# Nanobody substitutions against a Flavobacteriaceae four helix bundle protein

The target is a four helix bundle protein from Flavobacteriaceae.

Target sequence: MRRHNFKKLQIWQEAMVLIDENYLLTSKLPDYEKYGLRTQMNRCSVSIASNISEGSSKGTDRHFLKYLDDSLGSAFEWETQLNVCHRQNFIEEELFLKLEDQVKKVQCKISNFMDSLDPDK

Starting nanobody, numbered sequentially along the chain: QVQLVESGGGLVQPGGRLRLSCAASGFTSSIDTMQWYRQSPGTERELVAAIEIEGGKTDYGDSVKGRFTISRDNAKTTVYLEMNSLKPEDTATYYCSALTDTGFYWGRGTQVTVSS

Predicted complex (target, then binder):
């Protein structure tokens, strides 16, 4: 079984930081979102990191890339959910801009990591 | 800057041996693993062998187990691939790779040709 030390990867570390920020944000959502945005965003943010770690366990680079692509998709999904929070006035403007910048950086780093794994690009 | 330089490739007869070397330099982050990949024209690169730099744990592709050995020097800046009992199907370009906290880095490759 092939195992990368996923905890040393910047993409995993930064996804974990984003999860922390997500839980701070979602804990403050209105109670009527308890089973809506709160639940969905919590699961989505965790998926960014969990797909990186699961992909790191795969025996082929192609399979690793597939999980990294799923992680990237979760990061885009989370950005949409963050924008919903902004449009509903659940989040202050300054925090929204910070988190949107942060998730975009995570997206870029995942994409760059995927490119490094495929040397033909 | 960052460099991975392979050497030791060449032409060898079936049953022969080669030793490949890959020297790493210019890395600002610590290298977690180094590995050898190989690729024949028209195929995808395949993992041949990998070594965790700090712990020394190794892993091998099924087609080379028992014939190839990966190792590293004491300074942990060079990795080697000892290739024994070479077969024509081992003919490929062999690439060195290193994984750091930001991603994978690749050497330019060295050609190994096994032919009678």
């Amino acid at each position: 079984m092939r195992r990368h030390n996923f905890k040393k990867l910047q993409i995993w570390q930064e996804a974990m930081v984003l999860i922390d920020e997500n839980y701070l944000l979602t804990s403050k959502l209105p109670d009527y979102e308890k089973y809506g945005l709160r639940t969905q965003m919590n699961r989505c943010s965790v998926s960014i990191a969990s797909n990186i770690s699961e992909g790191s366990s795969k025996g082929t680079d192609r399979h690793f890339l597939k999980y990294l692509d799923d992680s990237l998709g979760s990061a885009f999904e989370w950005e949409t959910q963050l924008n919903v929070c902004h449009r509903q006035n659940f989040i202050e403007e300054e925090l929204f801009l910070k988190l949107e910048d942060q998730v975009k950086k995570v997206q870029c780093k995942i994409s760059n990591f995927m490119d490094s794994l495929d040397p033909d690009k | 800057q960052v460099q991975l330089v392979e050497s030791g490739g060449g032409l060898v007869q079936p049953g022969g041996r080669l030793r490949l070397s890959c020297a790493a330099s210019g890395f600002t982050s610590s290298i977690d693993t180094m590995q050898w990949y190989r690729q024949s024209p028209g195929t995808e690169r395949e993992l041949v062998a990998a070594i965790e730099i700090e712990g020394g744990k190794t892993d091998y592709g099924d087609s080379v187990k028992g014939r190839f050995t990966i190792s590293r020097d004491n300074a942990k800046t060079t990795v080697y691939l000892e290739m024994n009992s070479l077969k024509p199907e081992d003919t490929a370009t062999y690439y060195c790779s290193a994984l750091t906290d930001t991603g994978f880095y690749w050497g330019r490759g060295t050609q190994v040709t096994v032919s009678s």

All structures and changes in binding below come from computation, not measurement.

## Candidate 1: D101S, G103Q

Note on D101S and G103Q, both in CDR3: predicted binding goes up. S101 keeps the backbone hydrogen bond with target Q10 but gives up aspartate's other contacts there. Q103 rests against target S116, which glycine only grazed, and binder D32 gains contact with target K8. The added packing may outweigh the losses, though neither substitution is tested alone. This becomes the working design.

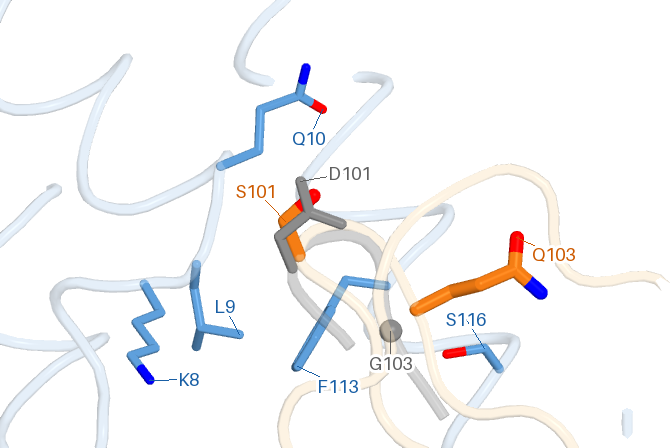
D101S and G103Q near target K8, L9, Q10, F113 and S116, with old side chains gray, new ones orange and target residues blue. Throughout, dashed lines are the polar contacts of just the one model drawn; the text counts only contacts that most of the models share.

## Candidate 2: E52Q, L99F

Binding to the target under E52Q and L99F is predicted to be severely impaired. No reliable pose emerges. In the working design, E52 in CDR2 only brushes target N5, while L99 in CDR3 sits against target L9 and F113. A rigid ring may fit poorly where leucine did, but that is conjecture. Both are discarded.

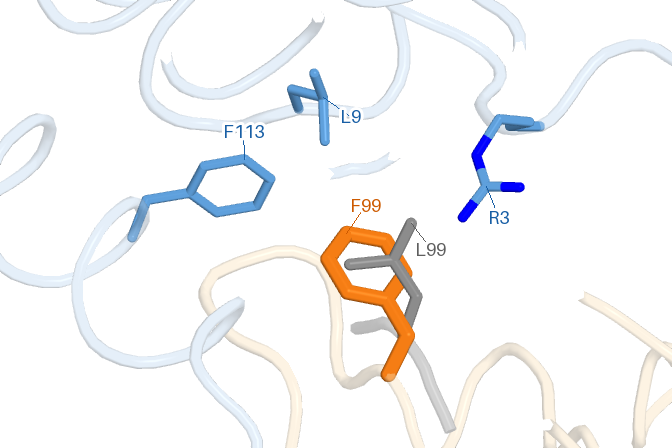
L99F with target R3, L9 and F113.

## Candidate 3: I51E, F104N

Taken together, I51E and F104N appear to strongly disfavor modelled binding. F104 in CDR3 lies against F113, S116 and L117 on a target helix. The smaller, polar asparagine loses F113 and probably covers this largely hydrophobic patch less well. Position 51 in CDR2 has no stable target contact either way, although a charge there could disturb the nanobody's fold. Neither is kept.

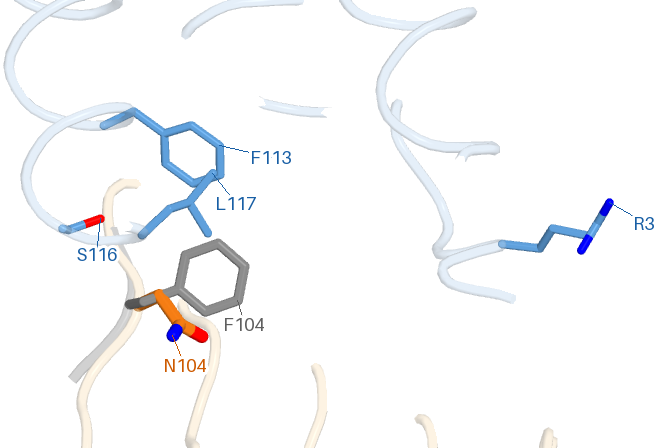
F104N with target R3, F113, S116 and L117.

## Candidate 4: A50P, T58L, F104E

Here A50P, T58L and F104E sharply lower predicted binding, and the nanobody cannot be placed with confidence. Neither CDR2 position, 50 or 58, held a steady contact beforehand. Putting a carboxylate beside target F113 and L117 is a plausible cause, but the three effects cannot be separated. The working design stands.

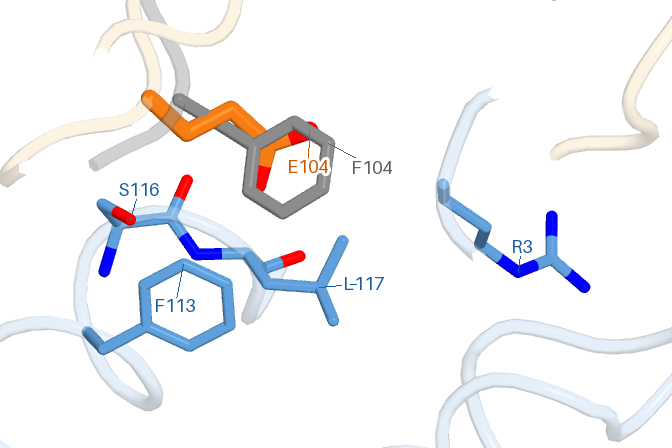
F104E laid onto the earlier design's pose, with target R3, F113, S116 and L117.

## Candidate 5: T58Y, Q103R, F104Y

Note on T58Y, Q103R and F104Y: computed binding goes up. Y104 preserves the ring's contacts with target F113, S116 and L117 and adds a hydrogen bond to target R2. R103 lies against target S116 as glutamine did, and Y58 just reaches target R3. Binder L99 also picks up target H4. Aromatic packing with an extra polar contact may explain the gain. All three carry forward.

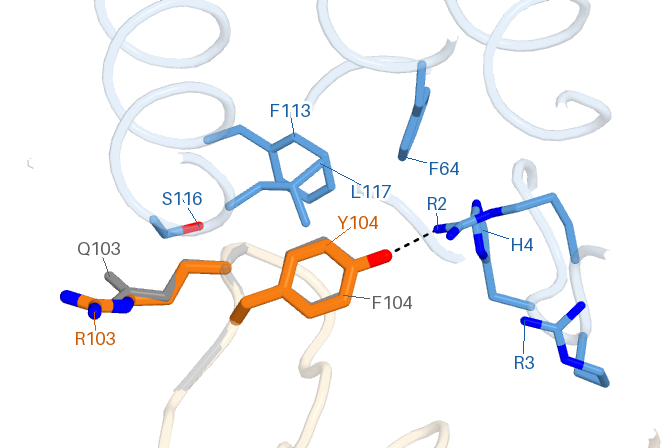
F104Y and Q103R with target R2, R3, H4, F64, F113, S116 and L117.

## Candidate 6: A50H, S101G

Under A50H and S101G, predicted binding is greatly impaired. H50 trades alanine's packing against target R3 for contact with target M1 and a hydrogen bond to the backbone of target R2. G101 retains the backbone bond with target Q10, while binder R45 loses its bond to target L117. Histidine may crowd the target's N-terminus, or glycine may loosen CDR3. Both are dropped.

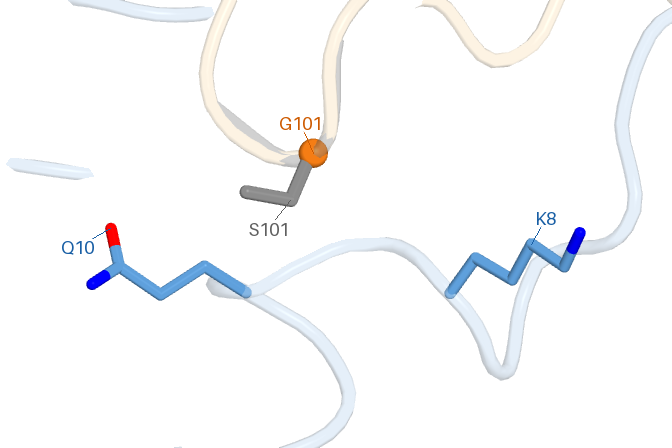
S101G with target K8 and Q10.

## Candidate 7: L99P, T100V, R103K

As a set, L99P, T100V and R103K appear to heavily disfavor computed binding. The pose shifts, and P99 keeps target H4 but loses target L9 and F113. V100 makes only glancing contact, and K103 still meets target S116. Proline may both remove useful hydrophobic packing and bend CDR3, costs that new contacts elsewhere seemingly cannot offset. The working design is unchanged.

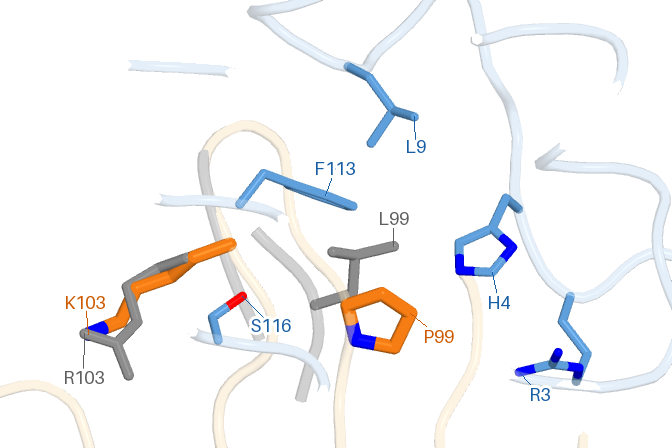
L99P and R103K with target R3, H4, L9, F113 and S116.

## Candidate 8: A50Q, L99I, Y104K

Here A50Q, L99I and Y104K lower predicted binding. Q50 makes the same exchange as histidine did. I99 loses target L9 and F113, suggesting that leucine's shape matters as well as its hydrophobicity. K104 gives up target R2 and F113 and forms a salt bridge with target D61, which binder Y37 no longer contacts. None is retained.

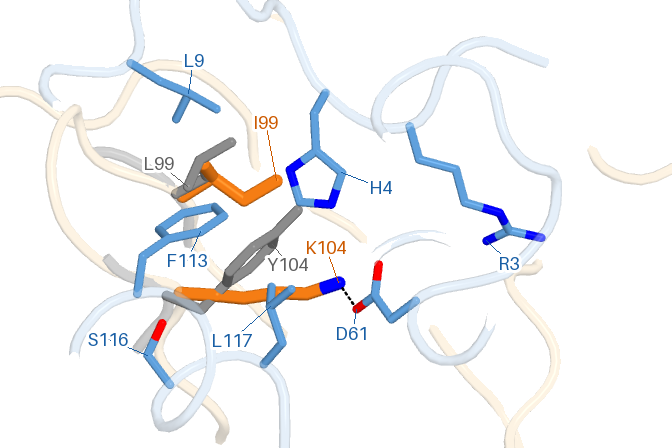
Y104K and L99I with target R3, H4, L9, D61, F113, S116 and L117.

## Candidate 9: T33N, D59M, T100M

Note on T33N, D59M and T100M: modelled binding goes down steeply. N33 in CDR1 gains a hydrogen bond to the backbone of target R3, M59 in CDR2 keeps contact with target M1 and R3, and M100 only skims target L9. These contacts do not explain the drop, though removing an acid near the target's basic N-terminus may contribute. All three are set aside.

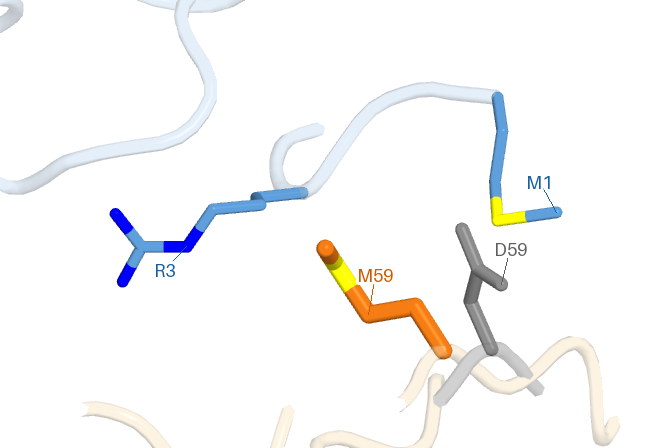
D59M with target M1 and R3.

## Candidate 10: S101W, R103S

Binding under S101W and R103S is predicted to be impaired. W101 keeps the backbone bond with target Q10 and adds packing against it. The short S103, however, hardly reaches target S116, and binder R45 swaps its bond to target L117 for a salt bridge with target D120. Extra bulk at 101 seems not to repay the lost reach at 103. Neither carries forward.

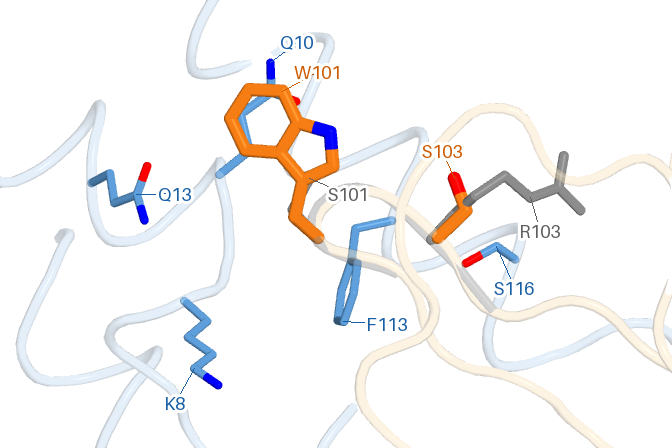
S101W and R103S with target K8, Q10, Q13, F113 and S116.

## Candidate 11: A50P, Y58T

Taken as a pair, A50P and Y58T appear to favor predicted binding. P50 touches both target M1 and R3, where alanine met only R3, and binder Y37 gains a hydrogen bond to that arginine. Restoring T58 removes only a marginal contact. Proline's compact ring may help seat the target's N-terminus, which also suggests that it was not the main problem in candidate 4. Both enter the working design.

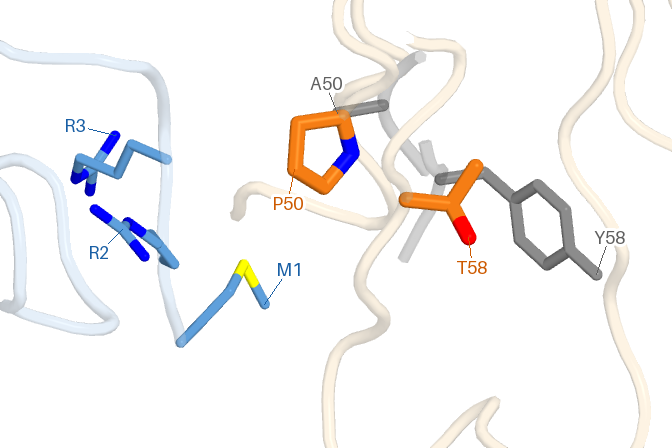
A50P and Y58T with target M1, R2 and R3.

## Candidate 12: R103L, Y104Q

Here R103L and Y104Q greatly lower computed binding. L103 keeps target S116 and adds target N112. In the working design, Y104 now lies against target F64 as well as F113, and glutamine loses both rings. Binder P50 also parts from target R3. The lost aromatic packing is the likelier cause, and both substitutions are discarded.

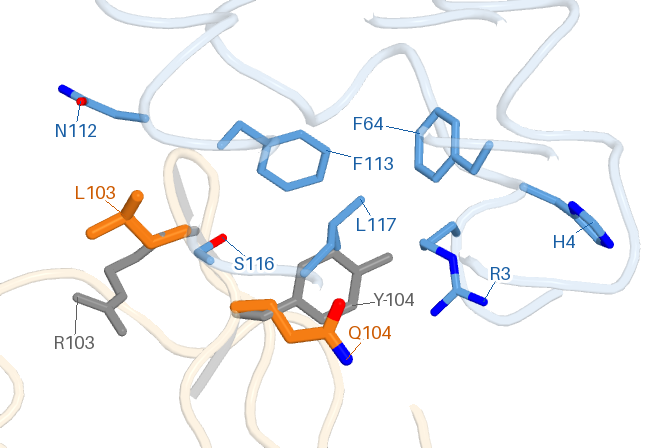
Y104Q and R103L with target R3, H4, F64, N112, F113, S116 and L117.

## Candidate 13: D32E, R103G, Y104Q

Note on D32E, R103G and Y104Q: predicted binding falls sharply. E32 in CDR1 still meets target K8, but G103 surrenders its packing against target S116, and Q104 again misses target F64 and F113. Binder Y37 also loses target D61. Thinner coverage of these target helices probably accounts for the fall. The working design stays as it is.

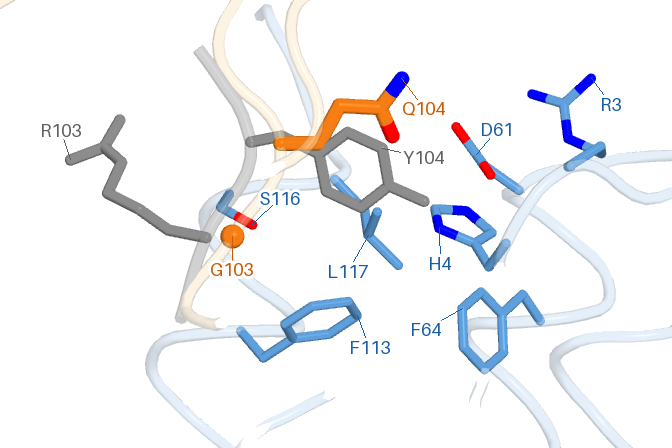
Y104Q and R103G with target R3, H4, D61, F64, F113, S116 and L117.

## Candidate 14: T102L, Y104G

Modelled binding under T102L and Y104G is severely impaired. L102 in CDR3 rests on target Q10 as threonine did. G104 keeps the backbone hydrogen bond to target S116 but has none of tyrosine's packing, and binder P50 loses target M1 and R3. The backbone bond alone seems insufficient to anchor position 104. Neither is kept.

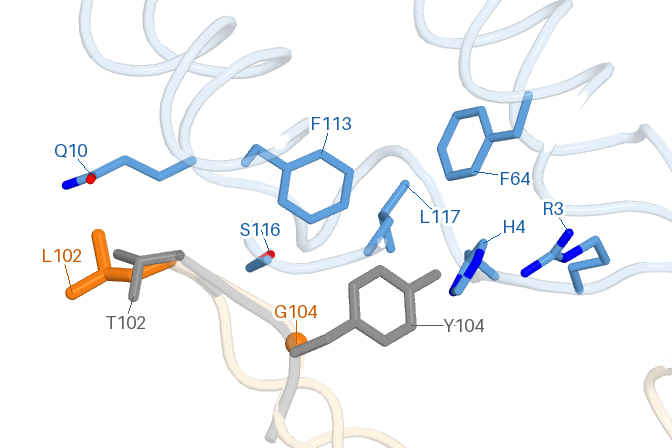
Y104G and T102L with target R3, H4, Q10, F64, F113, S116 and L117.

## Candidate 15: D32S, Y104F

Together, D32S and Y104F appear to strongly disfavor predicted binding. S32 scarcely reaches target K8 and removes a negative charge beside it. F104 holds target F113, S116 and L117 but loses F64, while binder P50 loses target R3. The acid, the tyrosine hydroxyl or both may matter, and this pair cannot distinguish them. Both are dropped.

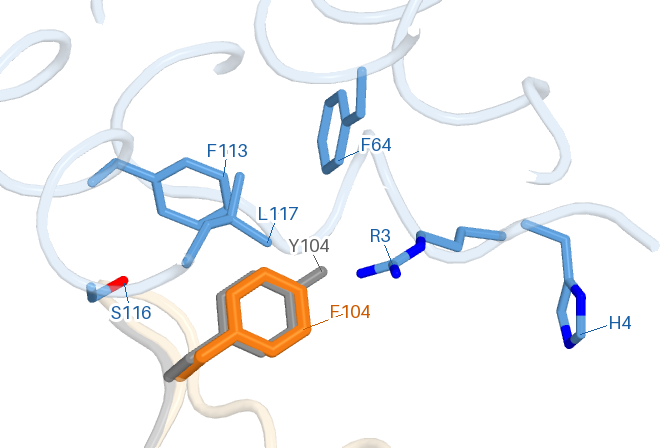
Y104F with target R3, H4, F64, F113, S116 and L117.

## Candidate 16: K57D, Y104M

Here K57D and Y104M lower computed binding by a wide margin. D57 in CDR2 removes a positive charge near target R2 and forms a salt bridge with target R3, which looks favorable. However, binder Y37 and P50 lose that same R3, and M104 loses target F64 and F113. A flexible hydrophobic chain appears to be a poor replacement for the ring. The working design stands.

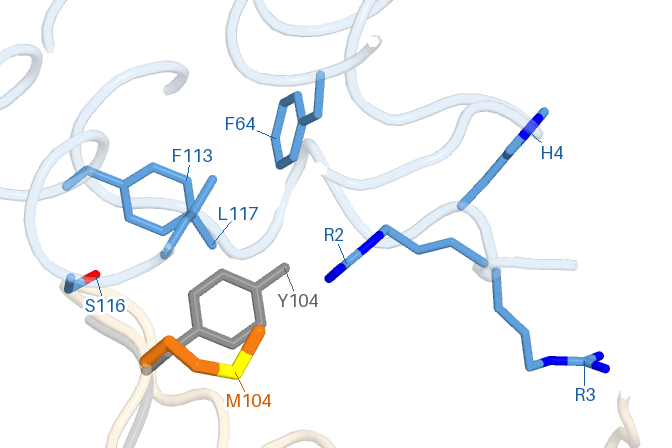
Y104M with target R2, R3, H4, F64, F113, S116 and L117.

## Candidate 17: D32Q, T33D, E52S

Note on D32Q, T33D and E52S: predicted binding goes far down. Q32 stays against target K8 and adds a hydrogen bond to its backbone, while D33 and S52 lose faint contacts near the target's N-terminus. Binder Y37 and P50 both release target R3. That loss, or removal of the acids at 32 and 52, may be responsible. None is retained.

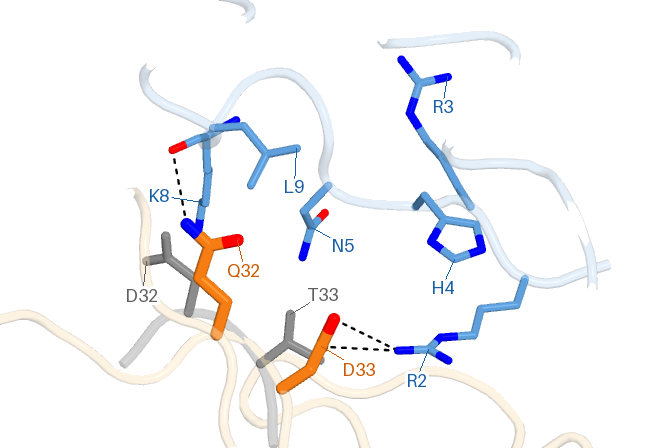
D32Q and T33D with target R2, R3, H4, N5, K8 and L9.

## The final design

Candidate 11 is the best overall. It differs from the start by A50P, D101S, G103R and F104Y, and is predicted to bind far better, with a confidently modelled interface.

Final sequence: QVQLVESGGGLVQPGGRLRLSCAASGFTSSIDTMQWYRQSPGTERELVAPIEIEGGKTDYGDSVKGRFTISRDNAKTTVYLEMNSLKPEDTATYYCSALTSTRYYWGRGTQVTVSS

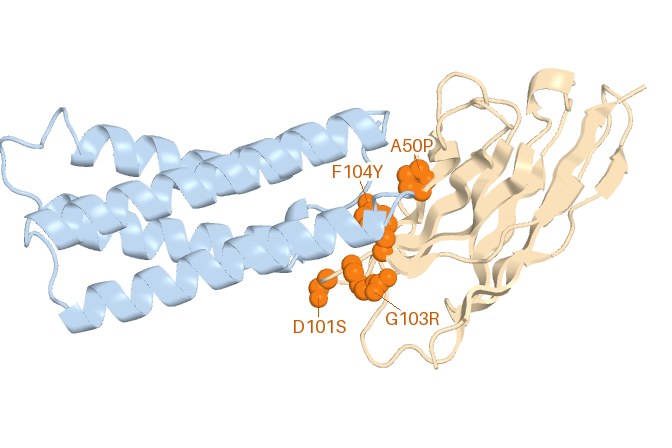
The whole final complex, with the target pale blue, the binder pale orange and side chains that differ from the start as orange spheres.

## What this target wants from a binder

The predictions favor a CDR3 that covers the hydrophobic surface around target F113, although every candidate combines substitutions, so individual preferences are inferred. Tyrosine suits binder position 104, reaching target F64, F113, S116 and L117, and leucine suits 99, against target H4, L9 and F113. Position 103 appears to need enough length to reach target S116. Position 101 binds target Q10 through its backbone, and serine suffices there.

Toward the target's basic N-terminal stretch, the predictions favor a compact proline at binder position 50 and keeping the acids D32 and D59. The framework completes the interface: binder Y37 and R45 meet target D61, binder E44 pairs with target R62, binder L47 lies against target M1 and R3, and binder W106 meets target S116 and L117.

The predictions argue against nonaromatic residues at 104, reshaping L99, shortening 103 and placing larger polar residues at 50. A new salt bridge or hydrogen bond does not rescue predicted binding in any candidate that gives up packing against target F113.